# Mutating an antibody Fv against a Streptomyces carrier domain

The target is a carrier domain-containing protein from Streptomyces.

Target sequence: MTTPDPELLAVVRRHLPELTEDTEITEDSPLAELGLDSMRAVDVLFDIEDTFGVSLPDAALRPDTFNSLGGLRAALEQARVSA

Starting Fv, numbered sequentially along each chain: VH: EVQLVQSGAEVKKPGASVKVSCKASGYDLPYHPHYWVRQAPGQGLEWIGEILHGMNYLNFNEKFKSRATLTVDTSTSTAYLELSSLRSEDTAVYYCARKDGRAYWGQGTLVTVSS VL: DIQMTQSPSSLSASVGDRVTITCKASQNIGKSLAWFQQKPGKAPKGLIRSGDTLRSGVPSRFSGSGSGTDFTLTISSLQPEDFATYYCQQRVGGLFTFGQGTKVEIK

Computed backbone of the complex, before any changes:
């Protein structure tokens, strides 16, 4: 079981204000079921870019990138390597 | 290089519609969020709405939601804002912008609404 | 919705002055704040992204600071070309909102 990056988790949580601190989010948690709709996904996109100082690649700007923390982490790692 | 080139100035009568174009070059338009902002004479910046075509995402300032349409034509790499039921207070410079870019703003399109 | 309040609404300054403009968000926006410069008749120009990151080609006399709710744009030594209106913009909460602007005028 992979422990999520705390900074990435913090980004996602601030865009899901209905969640309580007791709600566990793991690498595989289905973010759509936790309330991450397409509007919030776009906000998460830009918050990640601001928080981590990167530009996400065009390939990451697809709905399946936002299915889970694992997807977001992979996109972030790709952005860091391509830089 | 990334460029956003907008259509020319328009003069319209109240009740008409206007369609402002924003031609993009230097990137894949459907995969970048674009937003539209206007500025009435002597006033601040007012956000109208945004589109991310590749994710079927549209979002509007509630003030404009009933009158504004945002579209993208991928074959011509052009984004469009259409604003209907124009009023004199819609007189403004209209800008398109790419959200993630530095200074990636179109040059602005003056729309004047007068009788 | 997240409200952005800039202070001051306007200021007068001389070439060489240190200028500080503040922007306050109504709730925590992390570092998701940008600063823009606009001269009359021109499109806005991005200065700062992510609260403190200078965009390419922007002079080093510009700097940004802050996170959460309180943000500051500083011009360390005002130049003649810096007389403009400055806007903050937040990118959290589903809506883009601009501060009302701060007009920097020559004294």
């Amino acid at each position: 079981m992979t422990t999520p990056d705390p900074e990435l988790l913090a980004v996602v949580r601030r865009h899901l204000p209905e969640l309580t601190e007791d709600t566990e989010i793991t690498e595989d948690s289905p973010l759509a079921e936790l309330g991450l709709d397409s509007m919030r996904a776009v906000d998460v996109l830009f918050d990640i870019e601001d928080t981590f100082g990167v530009s996400l690649p065009d390939a990451a700007l697809r709905p399946d990138t936002f299915n889970s923390l694992g997807g977001l982490r992979a996109a972030l790692e790709q952005a860091r390597v391509s830089a | 290089e990334v460029q956003l080139v907008q259509s020319g100035a328009e003069v319209k009568k109240p009740g008409a519609s206007v369609k402002v174009s924003c031609k993009a070059s230097g990137y894949d338009l459907p995969y970048h969020p674009h937003y539209w902002v206007r500025q009435a004479p002597g006033q601040g910046l007012e956000w109208i709405g945004e589109i991310l075509h590749g994710m079927n995402y549209l979002n509007f300032n509630e003030k404009f939601k009933s009158r504004a349409t945002l579209t993208v034509d991928t074959s011509t790499s052009t984004a469009y804002l259409e604003l209907s039921s124009l009023r004199s207070e819609d007189t403004a410079v209209y800008y398109c912008a790419r959200k993630d870019g530095r200074a990636y703003w179109g040059q602005g399109t003056l729309v004047t609404v007068s009788s | 919705d997240i409200q952005m309040t800039q202070s001051p609404s306007s200021l007068s300054a001389s070439v060489g002055d240190r200028v500080t403009i503040t922007c306050k968000a109504s709730q925590n926006i992390g570092k998701s704040l940008a600063w823009f410069q606009q001269k009359p008749g021109k499109a806005p120009k991005g200065l700062i992204r992510s609260g403190d990151t200078l965009r390419s080609g922007v002079p080093s006399r510009f700097s940004g600071s802050g996170s959460g709710t309180d943000f500051t744009l500083t011009i360390s030594s005002l130049q003649p070309e810096d007389f403009a209106t400055y806007y903050c913009q937040q990118r959290v909460g589903g809506l883009f909102t601009f501060g009302q602007g701060t007009k920097v005028e020559i004294k």

Every structure and effect here comes from computed predictions and comparisons between them, not from measurement.

## The first and second loops of the binding site

Q: The starting design has no reliable placement on the target, so heavy H32 and light G30 have no known partners. Do heavy H32Y and light G30K compromise binding?

A: Yes, predicted binding is compromised, and the start remains the baseline. The mutant cannot be placed reliably either, so no contacts explain the drop.

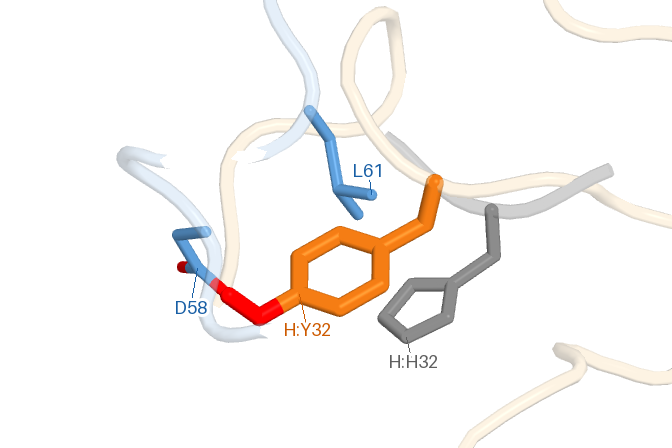
Heavy H32Y near target D58 and L61, with the old side chain gray, the new one orange and target residues blue. The close-ups each come from a single predicted structure, whose polar contacts are dashed; the discussion ignores those that don't recur across predictions.

Q: Heavy L52 and light S32 likewise have no assignable contacts. Do heavy L52F and light S32R improve complementarity with the target?

A: Yes, predicted binding improves, and this mutant becomes the baseline. A defined pose emerges: heavy F52 rests on target V42, while light R32 lies against target D47 and D50, forming a salt bridge with D47. A ring suits the nonpolar valine and arginine suits the acids, so either mutation or both may be responsible.

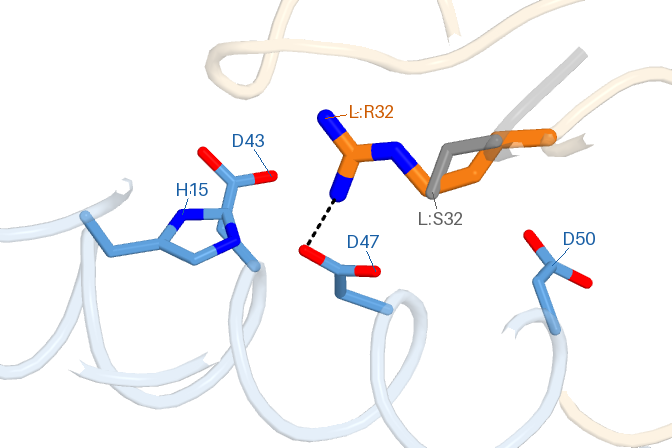
Light S32R beside target D43, D47 and D50.

## Charged and aromatic positions across both chains

Q: Heavy R102 makes no lasting contact, and light R32 meets target D47 and D50. What is the predicted effect of heavy R102D with light R32Y on binding?

A: Strongly negative, so the baseline stays. The Fv no longer settles into a clear position. Removing two positive charges and adding a negative one probably suits this acidic surface poorly, though neither mutation can be singled out.

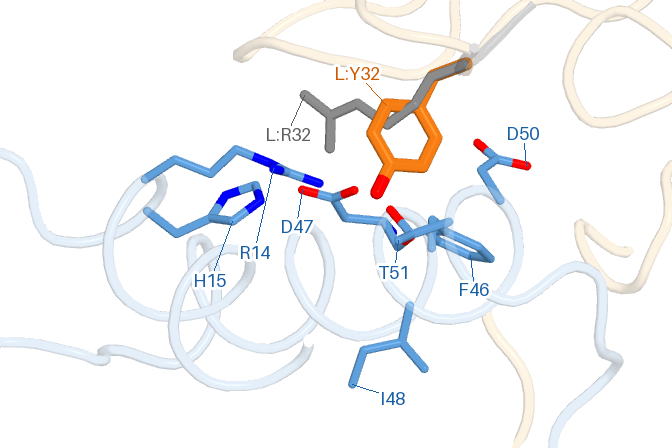
Light R32Y, overlaid on the baseline pose, near target F46, D47 and D50.

Q: Heavy Y31 leans on target R62, and heavy Y57 on target M39 and V42. Do heavy Y31W and Y57Q render the binder less effective?

A: Yes, it is predicted to be far less effective, and both are dropped. No dependable pose remains. Glutamine may cover the nonpolar patch poorly, or tryptophan may be too bulky for its site.

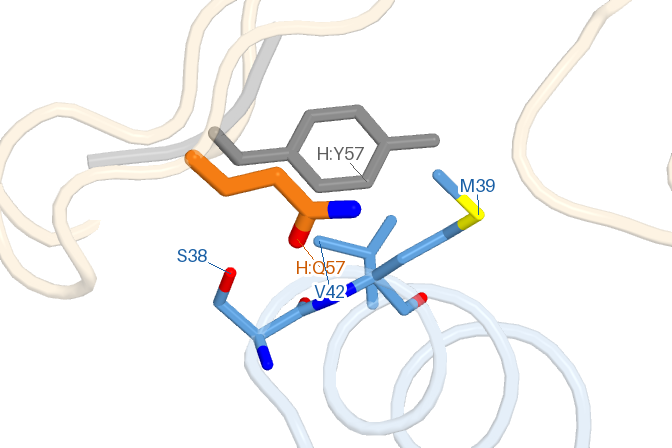
Heavy Y57Q with target S38, M39 and V42.

## The light chain and the acidic helix

Q: Light S50 touches target D50 and hydrogen-bonds to it. Does light S50P compromise binding?

A: It doesn't; it strengthens predicted binding and joins the baseline. Proline keeps the contact without the hydrogen bond. Elsewhere, heavy E50 now meets target F46 and light R49 meets target V54, while light R91 loses a salt bridge to target D43. The rigid proline may shape the loop so that the Fv seats better overall.

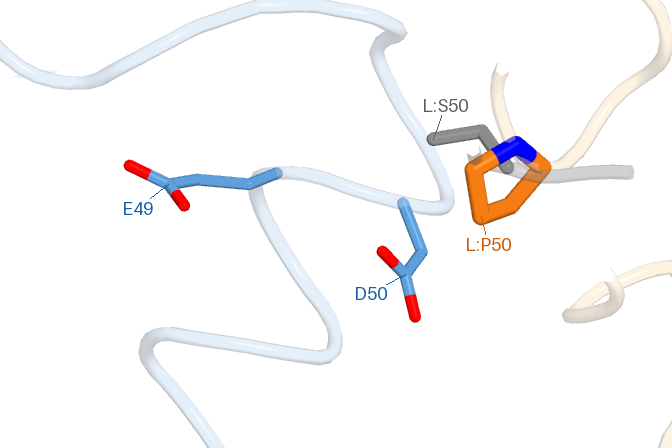
Light S50P next to target E49 and D50.

Q: Light R32 now forms salt bridges with target D47 and D50, and light R91 lies against target F46. Do light R32Y and R91S improve complementarity?

A: No, predicted binding worsens sharply, and the baseline holds. The placement becomes uncertain, as in the earlier mutant carrying light R32Y. Each pair also removes another arginine, so they suggest a need for positive charge without isolating light R32.

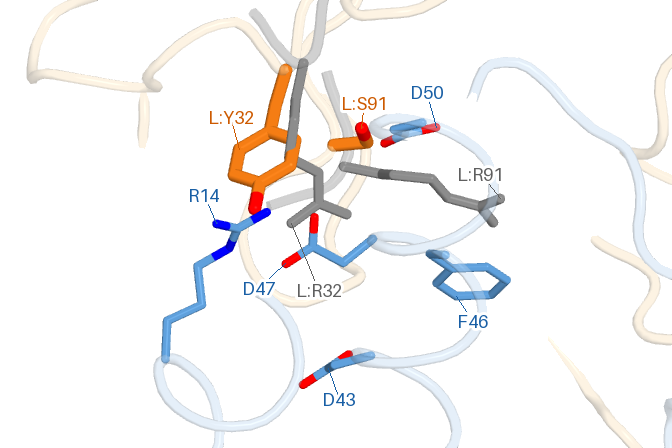
Light R32Y and R91S, overlaid on the baseline pose, with target F46, D47 and D50.

## The heavy loops around target V42, F46 and L61

Q: Heavy P33 sits against target F46, and heavy Y57 covers target M39 and V42. What is the expected effect of heavy P33E with Y57R on binding?

A: Very negative, and neither is kept. The mutant has no trustworthy pose. Both mutations bring charges to nonpolar side chains, where the cost of shedding water probably goes unrepaid.

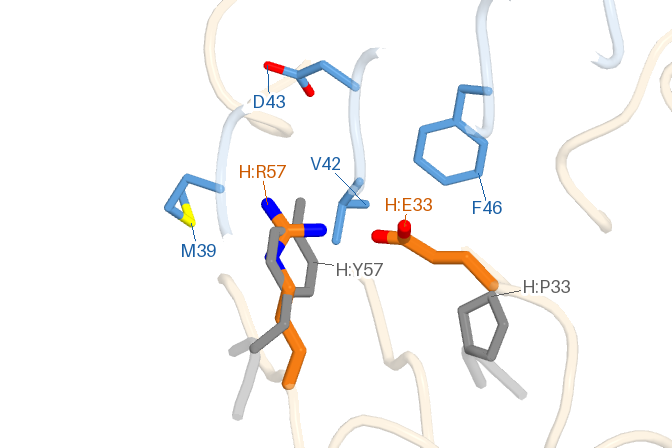
Heavy P33E and Y57R around target M39, V42 and F46.

Q: Heavy Y31, in CDR-H1, rests against target R62. Does heavy Y31N alone render the binder less effective?

A: Yes, less effective in the prediction, so tyrosine stays. Asparagine only grazes target D58 and L61. Heavy F52 and M55 pick up target L61 and R62 respectively, but heavy H32 loses target L61 and light R49 loses target V54. The short amide probably cannot replace the broad surface that a ring offers arginine.

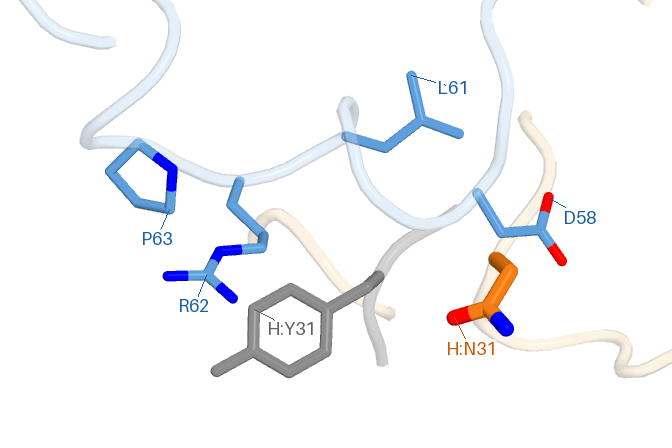
Heavy Y31N among target D58, L61, R62 and P63.

Q: Heavy M55, in CDR-H2, contacts target V42, P63 and F66. Does heavy M55F compromise binding?

A: It doesn't; modelled binding is stronger, and the mutation is carried forward. Phenylalanine keeps those partners and also reaches target L61 and R62. Its wide, rigid ring seems to fill this largely nonpolar site better than flexible methionine.

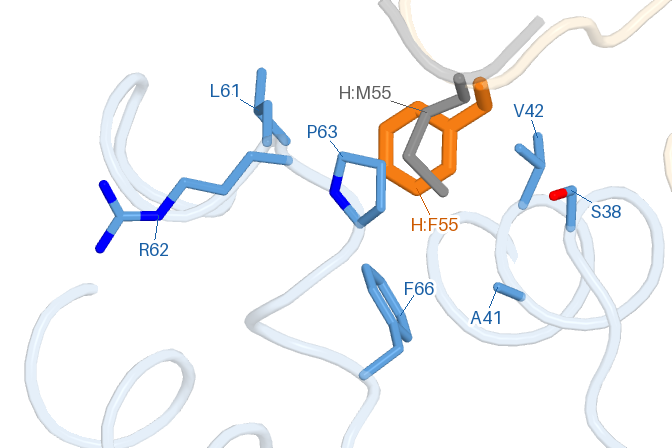
Heavy M55F with target V42, L61, R62, P63 and F66.

Q: Heavy K99, in CDR-H3, touches target F46 and forms a salt bridge with target E49, while light F96 has no stable target contact. Do heavy K99R and light F96H improve complementarity?

A: Yes, computed binding improves, and both enter the baseline. Heavy R99 stays on target F46 without the salt bridge, and light H96 has no steady partner on the target. The contacts do not explain the gain. Arginine's flat end may suit the aromatic ring, or the histidine may act indirectly.

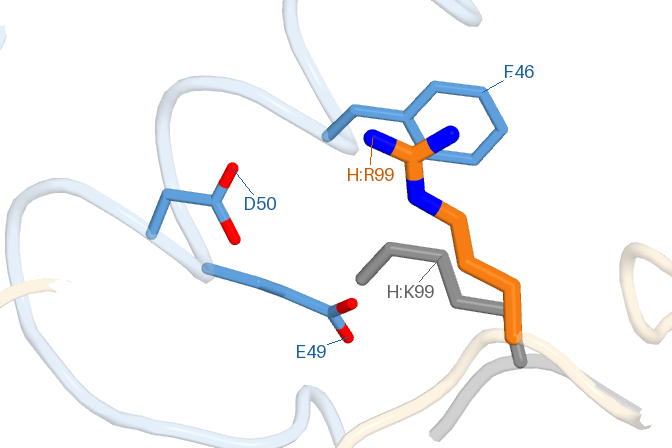
Heavy K99R beside target F46, E49 and D50.

Q: Heavy H32, in CDR-H1, lies against target L61. What is the predicted effect of heavy H32R on binding?

A: Negative. Histidine is retained, even though arginine keeps the contact and adds a salt bridge to target D58 and a hydrogen bond to the backbone of target L56. Meanwhile, heavy F55 loses target A41, and light R49 loses its hydrogen bonds to target S55 and the V54 backbone. Accommodating the longer side chain may shift the Fv, costing more elsewhere than it gains locally.

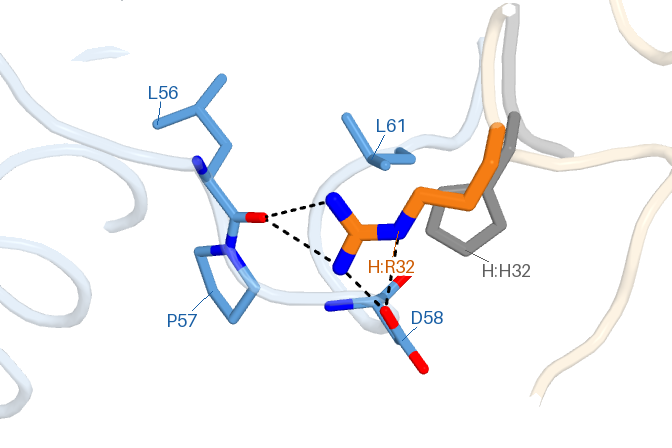
Heavy H32R near target L56, D58 and L61.

Q: Heavy G54 just brushes target P63, and heavy Y57 spans target M39, V42 and F46. Do heavy G54K and Y57F render the binder less effective?

A: Yes, it is expected to be much less effective, so the baseline stands. Heavy K54 settles against target P63, but heavy F57 no longer reaches target F46. Heavy D28 also loses its salt bridge to target R62, and heavy F52 leaves target L45. Losing either glycine's backbone freedom or tyrosine's hydroxyl could be the cause.

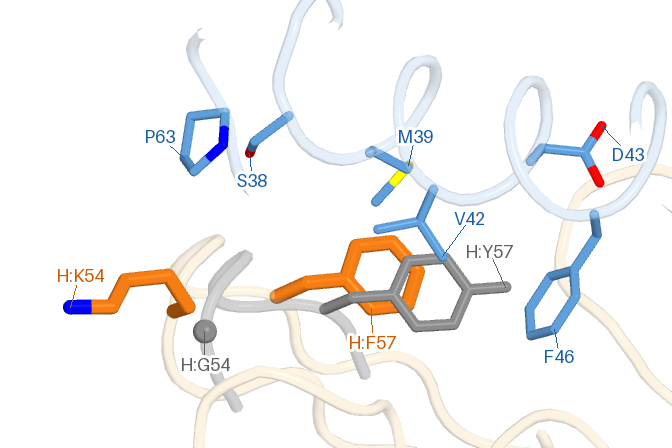
Heavy G54K and Y57F with target M39, V42, F46 and P63.

## The light-chain rim

Q: Neither light K31 nor light G93 touches the target consistently. Do light K31S and G93K compromise binding?

A: No, predicted binding is about the same, and the baseline is unchanged. Light S31 remains out of contact, and light K93 only skims target D43. Heavy R99 gains a salt bridge to target D50, while heavy F55 loses target A41. The mutations leave net charge unchanged and are probably too peripheral to matter much.

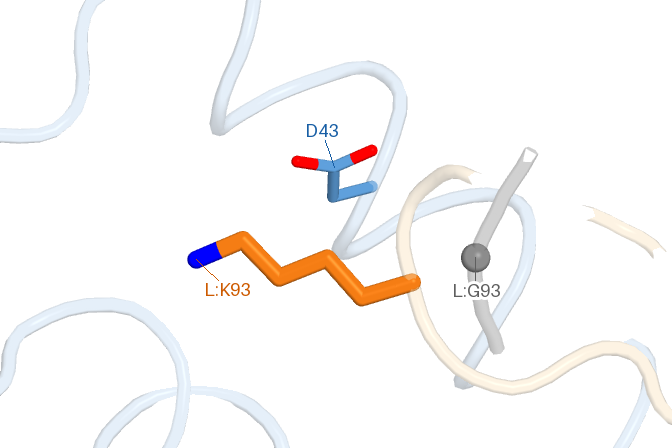
Light G93K and target D43.

## The heavy-chain face of the interface

Q: Heavy R99 rests on target F46. Does heavy R99L improve complementarity?

A: No, modelled binding worsens, and arginine stays. Leucine makes no lasting target contact, and heavy Y57 also loses target F46. Lysine and arginine both reach that ring, which suggests that length, perhaps with positive charge near the target's acids, matters more here than hydrophobicity.

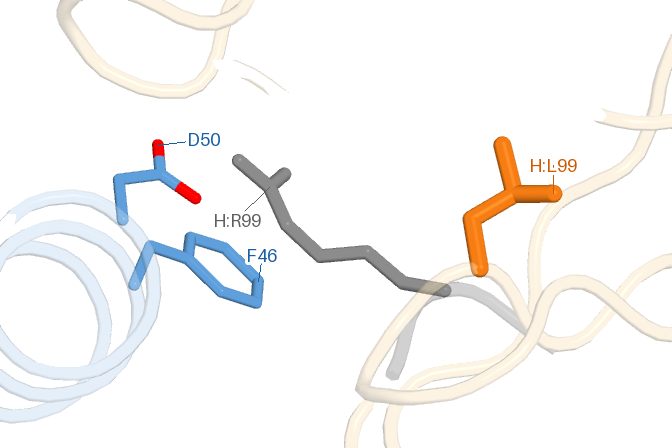
Heavy R99L near target F46 and D50.

Q: Heavy H32 contacts target L61, and heavy Y57 contacts target M39, V42 and F46. What is the computed effect of heavy H32A with Y57F on binding?

A: Strongly negative, and both are discarded. Heavy A32 falls out of contact, and heavy F57 again misses target F46. The backbone of heavy G101 loses a hydrogen bond to target S55, although heavy Y31 gains target L61 and heavy R98 pairs with target D58. Both mutants carrying heavy Y57F fare badly, which hints that the hydroxyl matters, but neither tests it alone.

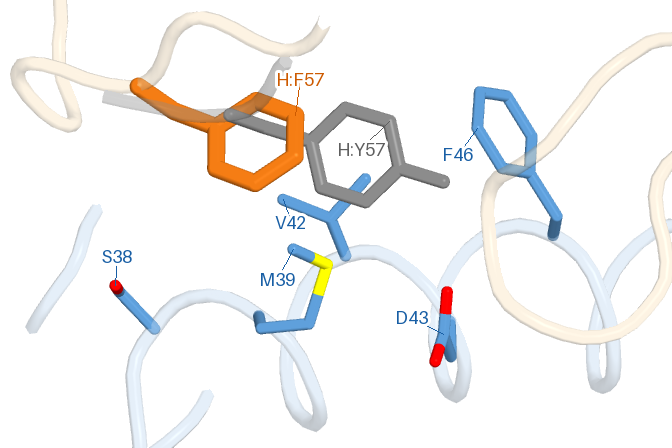
Heavy Y57F beside target M39, V42 and F46.

Q: Heavy F55 nestles among target A41, V42, L61, R62, P63 and F66. Does heavy F55R render the binder less effective?

A: Yes, it is predicted to be far less effective, so phenylalanine stays. Arginine keeps target V42, L61 and F66 and hydrogen-bonds to the backbone of target A60, but gives up the rest. Heavy D28 and Y31 both lose target R62, and target L61 trades heavy H32 for heavy Y31 and F52. A positive charge probably fits poorly in a nonpolar site bordered by another arginine.

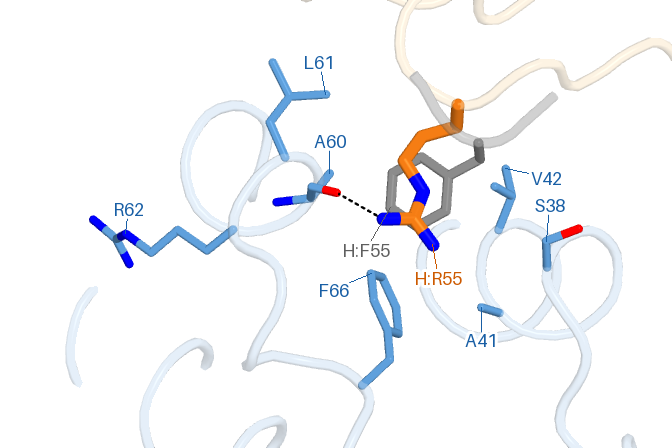
Heavy F55R among target V42, A60, L61, R62 and F66.

## The whole interface

The best design carries heavy L52F, M55F and K99R with light S32R, S50P and F96H. Its predicted binding is far better than that of the start, and its interface is modelled with confidence.

Final Fv: VH: EVQLVQSGAEVKKPGASVKVSCKASGYDLPYHPHYWVRQAPGQGLEWIGEIFHGFNYLNFNEKFKSRATLTVDTSTSTAYLELSSLRSEDTAVYYCARRDGRAYWGQGTLVTVSS VL: DIQMTQSPSSLSASVGDRVTITCKASQNIGKRLAWFQQKPGKAPKGLIRPGDTLRSGVPSRFSGSGSGTDFTLTISSLQPEDFATYYCQQRVGGLHTFGQGTKVEIK

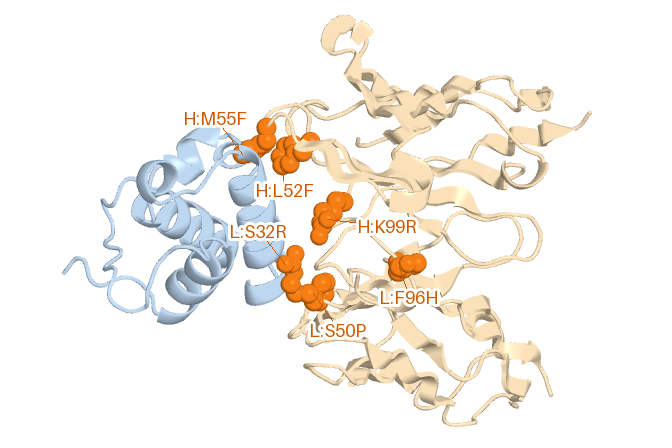
The final complex, with the target pale blue, the binder pale orange and the side chains that differ from the start as orange spheres.

The predictions favor aromatic side chains over the target's nonpolar surface. The clearest case is heavy position 55, among target V42, L61, P63 and F66, where phenylalanine beats methionine and arginine does far worse. Single mutations also support tyrosine at heavy 31 against target R62, histidine over arginine at heavy 32 against target L61, and a long, positive side chain at heavy 99 against target F46. Heavy P33, F52 and Y57 help cover the helix from target M39 to F46, though their evidence comes only from paired mutations.

On the light chain, the predictions favor proline at position 50 and, again from paired mutations, arginines at 32 and 91 facing the acidic patch around target D50. Light R49 adds hydrogen bonds along target G53 to S55.

The predictions argue against stripping positive charge from the side facing the acids, putting charges at heavy 33, 55 or 57, and shrinking the contacting aromatic side chains. A new salt bridge or hydrogen bond is not enough to improve predicted binding when the surrounding fit suffers.